# Single swaps in a minibinder against an Acinetobacter YraN family protein

The starting design was a 92-residue minibinder that laid its first and third helices against a YraN family protein from Acinetobacter, covering a target helix and a neighbouring strand. All structures and effects on binding were computed rather than measured.

Target sequence: MMWDTKKIGLWGEATALSYLEQNGFKRLQTRYCSRYGEIDLIVEGNGTILFVEVKVRRSLRYGNASESITITKQRKIIKTAYVFLQEYPVYESYDLRFDAICIQIKQQVAKPILQDFSLLNYDLEWIQDAFNLDEV

Starting binder sequence: MSFRLFFRAMLDVMDEMEKVLEKAKKGGGKKGDKEKAKKEFRRAYLKMIRIMKRFYKENLKDNKGGDKDAKRLSKIMSFAKKFFPLTASKLQ

Predicted structure:
């Protein structure tokens, strides 16, 4: 029984957004697109705009997958964020930060018969200032 | 320089840097092509630094507005600075 990658991605973004809203942030955009790329979530709170990348991990088998956002992806996100600020100048004086939210699905859900993602067990990690990754 | 003009200028410089990388990938047979690409990339980087310095200087001349404006400007510029190291690594 394979998880639908598109549906898991949508669930992950919705789960991350709900988490951010519980922490005092408001949704500005989901899946904001520019000619350079896409930003999963853009949220605002306390004079700060967060540009958020959401990652969902489905397996605990082994973690060869690095959690760092690739250099190519970071470049696209920075450009897309600047397009957003051009389009919505009301936010130009806000503080800006690039964050990641990593959601790890637990293997205990391996016996679900339902496609109800609300029954998933998961761990959520909010990595603030994720673009300070120096690769060390 | 306005915030809108600053963002447009920064996007233009970032596009210039990407064009240099693409030319280096396409032309990549000759020994001198990497060194030429590094020089062009460095010129674009210096242009970016000049734009940021001008933006900072011009938007801080009314420094009577307080330290919060300086912090906000510095944060905006710090994200632009992160772009160069990420792009430069592709020329290695």
């Amino acid at each position: 029984m394979m998880w639908d990658t598109k549906k898991i991605g949508l669930w992950g973004e919705a789960t991350a957004l709900s988490y951010l809203e519980q922490n005092g942030f408001k949704r500005l955009q989901t899946r904001y697109c520019s000619r350079y790329g896409e930003i999963d979530l853009i949220v605002e709170g306390n004079g700060t705009i967060l540009f958020v990348e959401v990652k969902v991990r489905r397996s605990l088998r082994y973690g060869n997958a690095s959690e760092s956002i690739t250099i190519t992806k970071q470049r696209k996100i920075i450009k897309t964020a600047y397009v957003f600020l051009q389009e919505y100048p009301v936010y130009e004086s806000y503080d800006l930060r690039f964050d990641a939210i990593c959601i790890q699905i637990k293997q205990q859900v391996a016996k679900p018969i339902l496609q109800d993602f609300s029954l998933l067990n998961y761990d959520l990690e909010w990595i603030q200032d994720a673009f300070n990754l120096d690769e060390v | 320089m306005s915030f809108r003009l600053f963002f447009r200028a920064m996007l233009d410089v970032m596009d210039e840097m990407e064009k240099v990388l693409e030319k280096a990938k396409k032309g990549g047979g000759k020994k001198g092509d990497k060194e030429k690409a590094k020089k062009e990339f460095r010129r674009a980087y210096l242009k970016m630094i000049r734009i940021m310095k001008r933006f900072y200087k011009e938007n801080l001349k009314d420094n009577k507005g307080g330290d919060k404006d300086a912090k906000r400007l510095s944060k905006i510029m710090s994200f632009a600075k992160k772009f160069f190291p990420l792009t430069a690594s592709k020329l290695q």

On binder helix 1, Phe7, Met10, Leu11 and Met14 gathered around target Tyr82, while Asp15 and Glu18 faced a basic patch formed by target Arg35, Arg75 and Lys79. Binder helix 3 ran from target Ser93, past the strand at Leu96 to Phe98, to Ile71. Each mutant was compared with the parent, meaning the best design up to that point.

## F7L

Swapping binder Phe7 for leucine left predicted binding essentially unchanged, and the parent was kept. From helix 1, leucine reached the same target residues as the ring had: Tyr82, Leu85 and Gln86. A smaller hydrophobic side chain apparently sufficed in this background, although a new salt bridge from binder Lys71 to target Asp95 may have compensated.

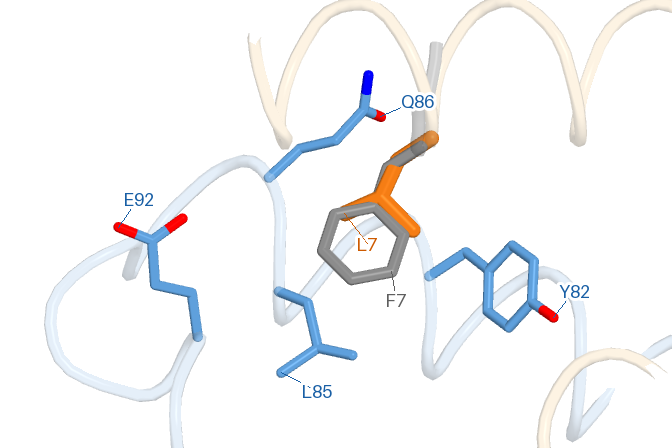
F7L beside target Tyr82, Leu85 and Gln86, with the old side chain in gray, the new one in orange and target residues in blue. Each close-up shows one of several predicted models, with close polar atoms joined by dashes; the description keeps to bonds found in a majority of the models.

## R72L

Computed binding went down sharply with R72L. In helix 3, binder Arg72 had rested against target Ser93 and hydrogen-bonded to its backbone. A leucine side chain cannot make that bond, which may be why the mutant could not be placed reliably on the target.

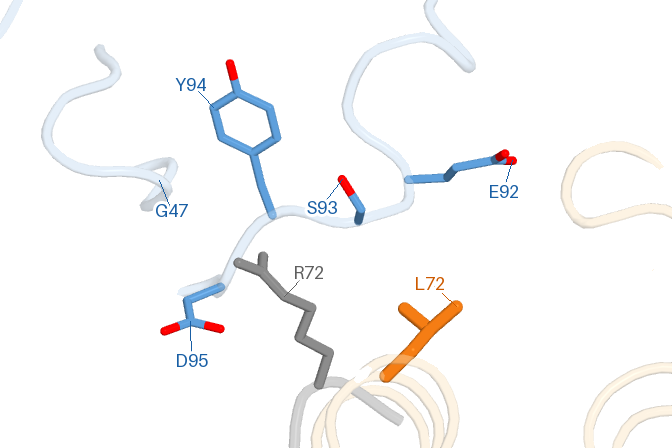
R72L with target Glu92, Ser93, Tyr94 and Asp95.

## R4N

The R4N mutant scored far below the parent. Binder Arg4, early in helix 1, had only grazed target Gln86 and Glu92, yet asparagine left the binding mode uncertain. Such faint contacts did not explain so large a loss.

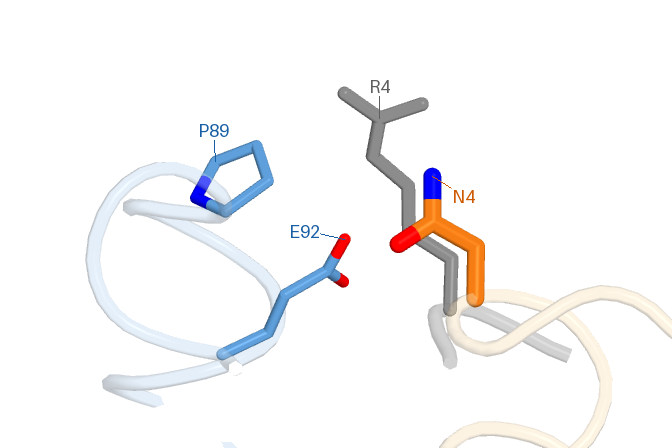
R4N, with the mutant laid onto the parent's pose, near target Pro89 and Glu92.

## D15W

D15W was expected to hurt binding severely. Binder Asp15, in helix 1, had formed salt bridges with target Arg35 and Lys79 and a hydrogen bond with target Tyr36. Tryptophan gave no dependable complex, plausibly because it removed the negative charge and brought a bulky ring into a polar site.

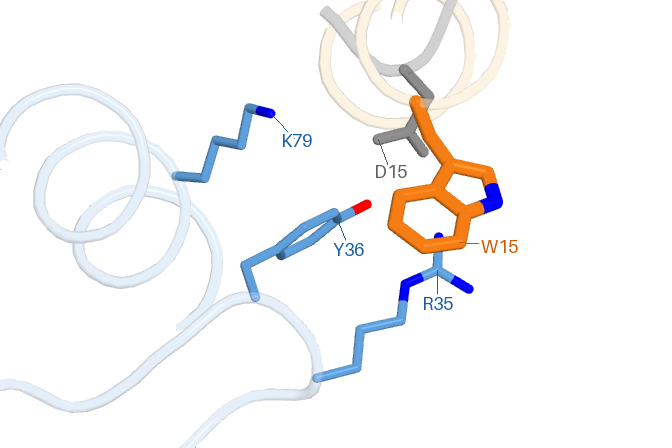
D15W among target Arg35, Tyr36 and Lys79.

## E18D

Shortening binder Glu18 to aspartate made no appreciable difference in silico, and the swap was not adopted. The salt bridges from this helix 1 position to target Arg75 and Lys79 survived, suggesting that these long, flexible partners could meet an acid of either length.

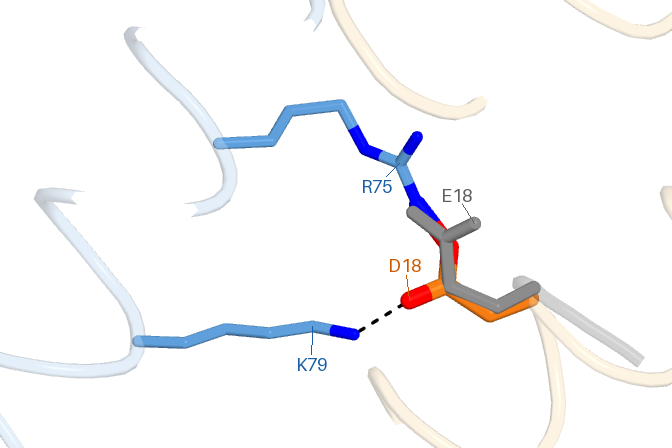
E18D facing target Arg75 and Lys79.

## K75L

Predicted binding was greatly reduced by K75L. Binder Lys75, in helix 3, had made no consistent contact with the target, but the leucine mutant lacked a well-defined docking position. The parent's contacts offered no explanation.

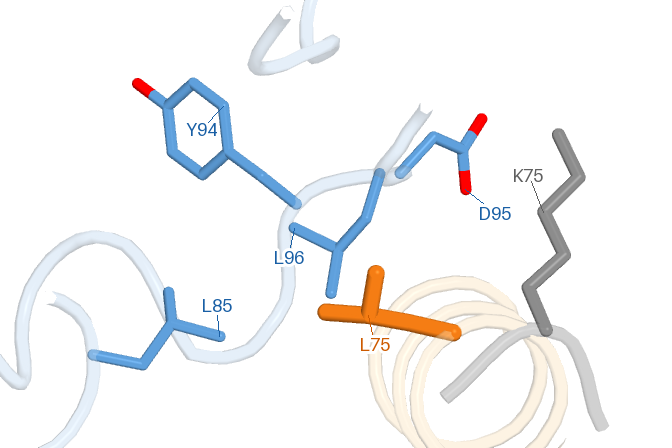
K75L, with the mutant superposed on the parent's pose, near target Leu85, Tyr94, Asp95 and Leu96.

## F7N

With asparagine in place of Phe7, the binder underperformed badly in silico. The ring's packing against target Tyr82, Leu85 and Gln86 gave way to an unreliable model of the complex. Since leucine had been tolerated in the same parent, asparagine was probably too polar for this patch.

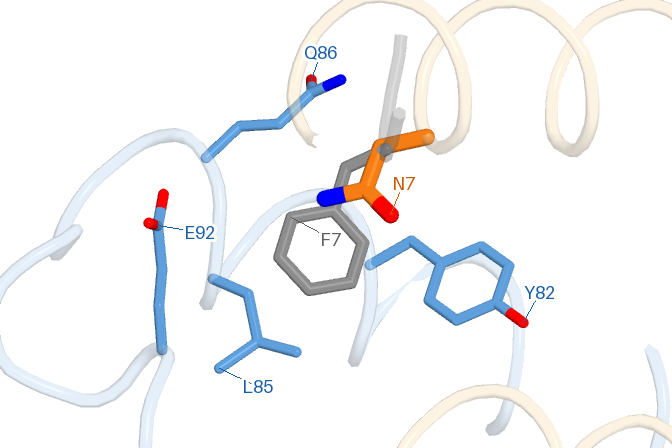
F7N with target Tyr82, Leu85, Gln86 and Glu92.

## F79D

The F79D mutant scored below the parent. Binder Phe79, in helix 3, had lain across target Leu96, Arg97 and Phe98, whereas aspartate reached only Phe98. The hydrogen bond from the binder Ile76 backbone to target Tyr82 also disappeared, as did the salt bridge from binder Glu18 to target Arg75. A short, charged side chain seemed poorly suited to this largely nonpolar surface.

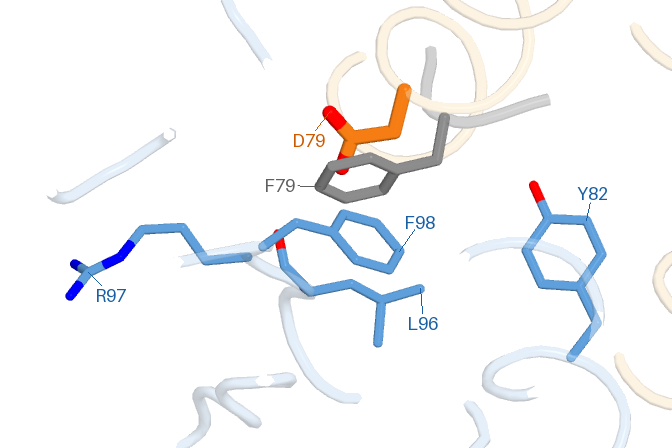
F79D against target Tyr82, Leu96, Arg97 and Phe98.

## R72H

Computed binding went up with R72H, and this mutant became the parent. Binder His72 hydrogen-bonded to target Asp95, replacing the arginine's bond to the target Ser93 backbone. Farther along helix 3, binder Phe79 gained contact with target Ile78, and binder Lys82 with target Ile71 and Gln74, although binder Glu18 lost its bridge to target Arg75. Histidine may have let the helix settle better by being compact while, unlike leucine, still forming hydrogen bonds.

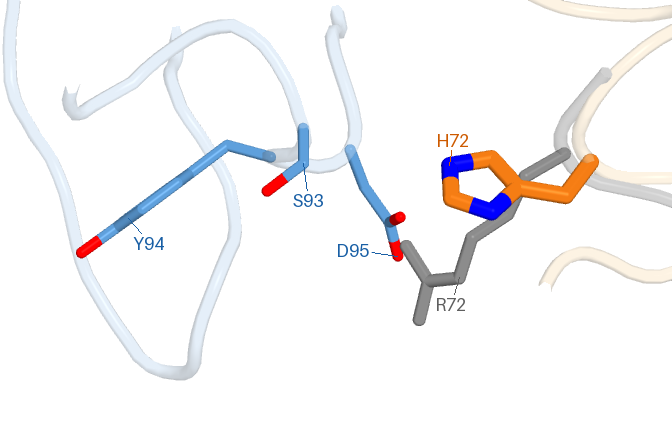
R72H, with the old binder laid onto the new pose, beside target Ser93, Tyr94 and Asp95.

## K90Q

Adding K90Q improved predicted binding greatly, and it was carried forward with R72H. Binder Lys90, near the end of helix 3, had held no stable target contact, and glutamine only brushed target Arg75. Elsewhere, binder Glu18 regained its salt bridge to that arginine, binder Met14 met target Ile78, and binder Ile76 met target Leu96, while binder Lys82 let go of target Ile71, Gln74 and Arg75. Relief of charge repulsion is a plausible cause, since the E18D model had placed binder Lys90 close to target Arg75.

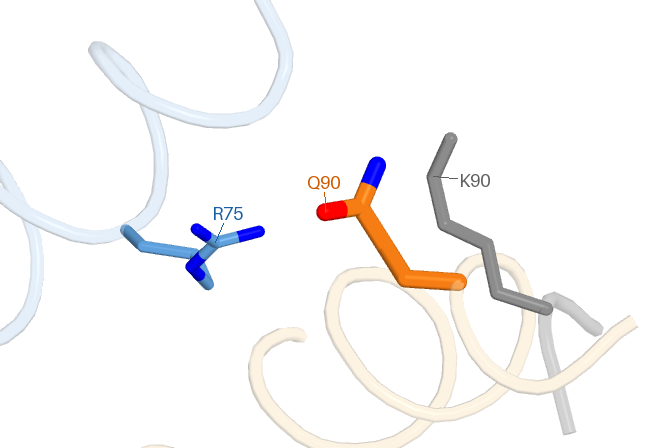
K90Q, with the old binder laid onto the new pose, next to target Arg75.

## F79I

F79I sent computed binding steeply down. In the parent, binder Phe79 now occupied a pocket lined by target Phe51, Ile78, Ala81, Tyr82, Leu96, Arg97, Phe98 and Phe131. Isoleucine yielded no trustworthy placement, which suggested that the pocket needed the size and flat shape of the ring as well as its hydrophobicity.

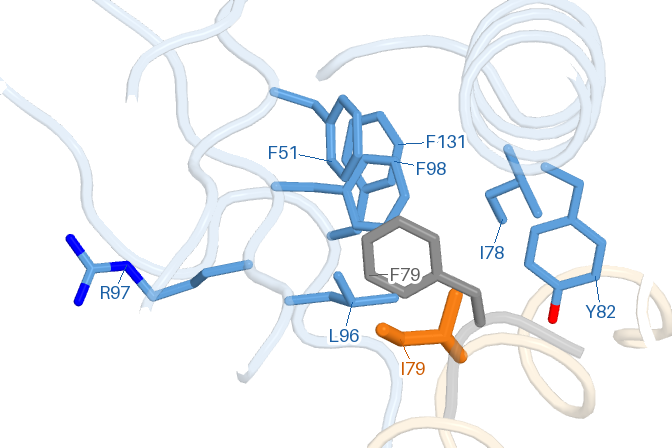
F79I among target residues including Phe51, Ile78, Tyr82, Phe98 and Phe131.

## M10T

The M10T mutant scored about level with the parent and was not retained. Binder Met10, in helix 1, had leaned on target Tyr82, which the shorter threonine scarcely reached. Binder Phe6 came into contact with that tyrosine and perhaps made up the difference.

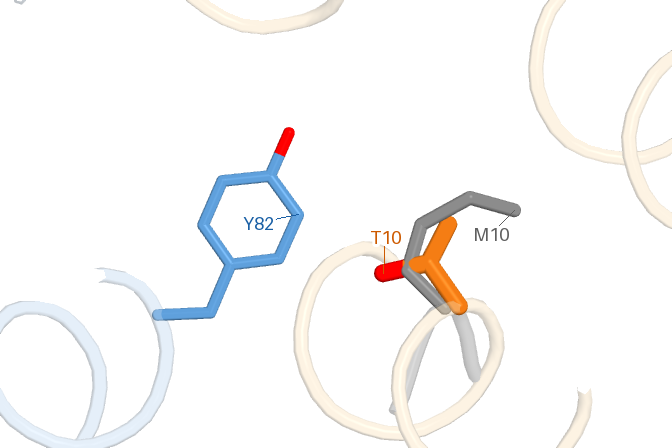
M10T beside target Tyr82.

## D69Q

Replacing binder Asp69 with glutamine was expected to hurt considerably. Neither side chain at this loop position engaged the target consistently, yet binder Met14, Glu18 and Ile76 lost their respective contacts with target Ile78, Arg75 and Leu96. The effect was presumably indirect: aspartate often stabilizes the start of a helix, and here it may have helped position helix 3.

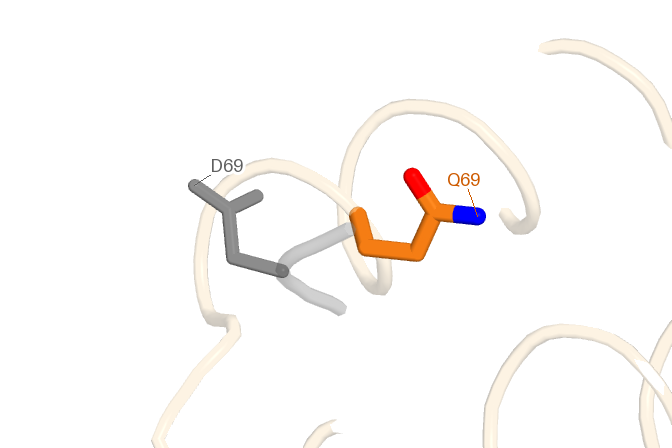
D69Q, with no target residue close enough to be drawn.

## I76L

Predicted binding was much reduced in the I76L mutant. Leucine at this helix 3 position still touched target Leu96, but the backbone hydrogen bond that binder Ile76 had made to target Tyr82 was gone. Binder Phe79 also parted from target Phe51, Ala81 and Tyr82. Moving the side-chain branch apparently unseated the ring one helical turn away.

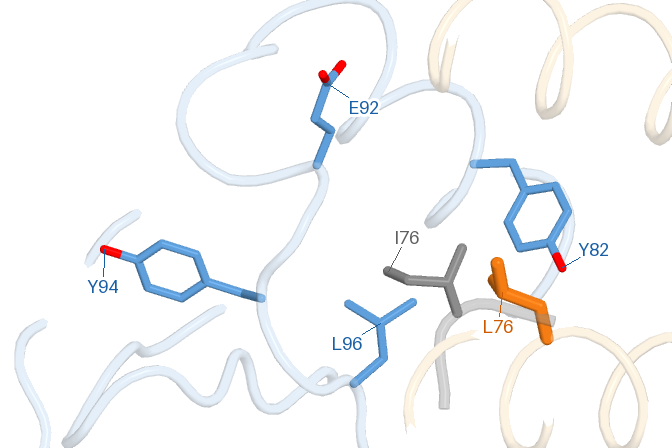
I76L with target Tyr82, Glu92, Tyr94 and Leu96.

## F7L on the R72H/K90Q parent

In this background, F7L underperformed by a wide margin in silico. Binder Phe7 had still rested on target Tyr82, Leu85 and Gln86, but leucine now left the complex poorly defined. These contacts did not explain why the swap had been neutral earlier; tolerance in one parent did not carry over to another.

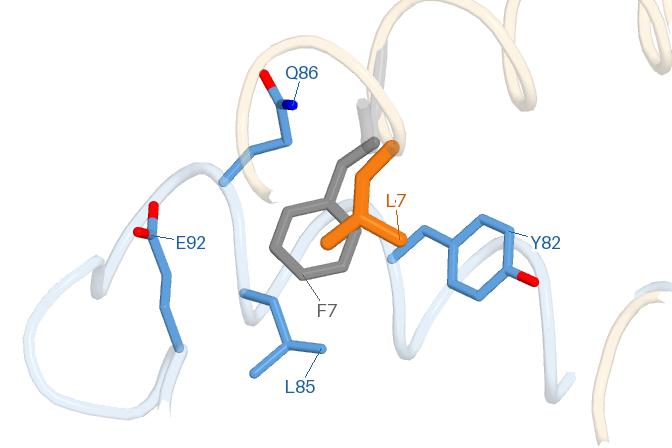
F7L near target Tyr82, Leu85, Gln86 and Glu92.

## H72R

Returning binder position 72 to arginine lowered computed binding. In the parent, binder His72 had come to hydrogen-bond with the target Glu92 backbone and lie against target Ser93 and Tyr94. Arginine kept only the Ser93 contact. Binder Gln90 reached target Ile71, but binder Ile76 left target Leu96 and binder Leu86 lost its backbone bond to target Arg75. Histidine thus appeared to contribute even with K90Q present.

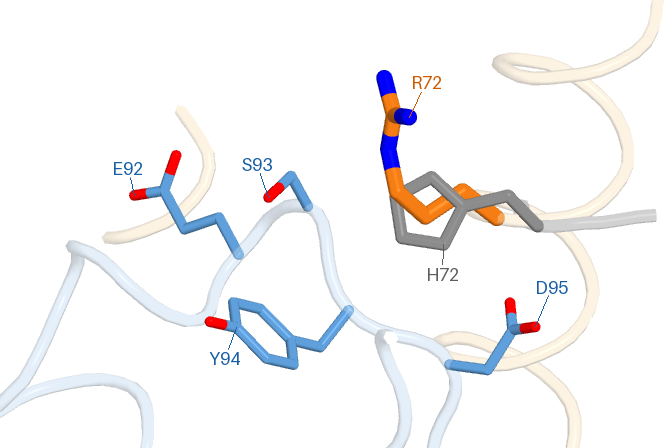
H72R with target Glu92, Ser93, Tyr94 and Asp95.

## The R72H/K90Q design

The best design overall was R72H/K90Q. Its predicted binding was far above that of the starting design, and its interface was modelled with confidence.

Final binder sequence: MSFRLFFRAMLDVMDEMEKVLEKAKKGGGKKGDKEKAKKEFRRAYLKMIRIMKRFYKENLKDNKGGDKDAKHLSKIMSFAKKFFPLTASQLQ

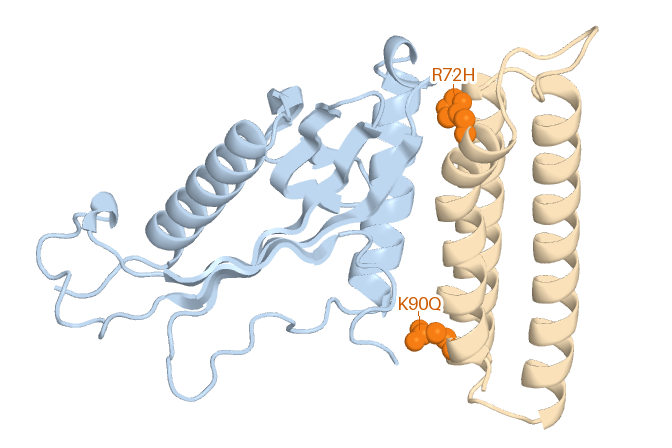
The whole final complex, with the target in pale blue, the binder in pale orange and the R72H/K90Q side chains as orange spheres.

## What the predictions favored

The predictions favored a hydrophobic core around target Ile78 and Tyr82, with phenylalanine at binder position 79 filling the pocket, isoleucine at 76 beside it and phenylalanine at 7 covering target Tyr82, Leu85 and Gln86. Binder Leu11, Met14, Phe83 and Leu86 extended this surface but were not varied, while position 10 tolerated threonine.

At the rim, they favored acids facing the target's basic patch: aspartate at binder position 15, and glutamate or, in the starting background, aspartate at 18. Neutral glutamine was preferred to lysine at binder position 90, near target Arg75, and a compact, hydrogen-bonding histidine at 72 suited the target stretch from Glu92 to Asp95.

The models argued against removing the binder's rings at 7 and 79, putting tryptophan at 15, or using leucine at 72 or 76. They also favored keeping binder Arg4, Asp69 and Lys75, where the swaps tried were costly even though these residues had shown little or no contact with the target beforehand.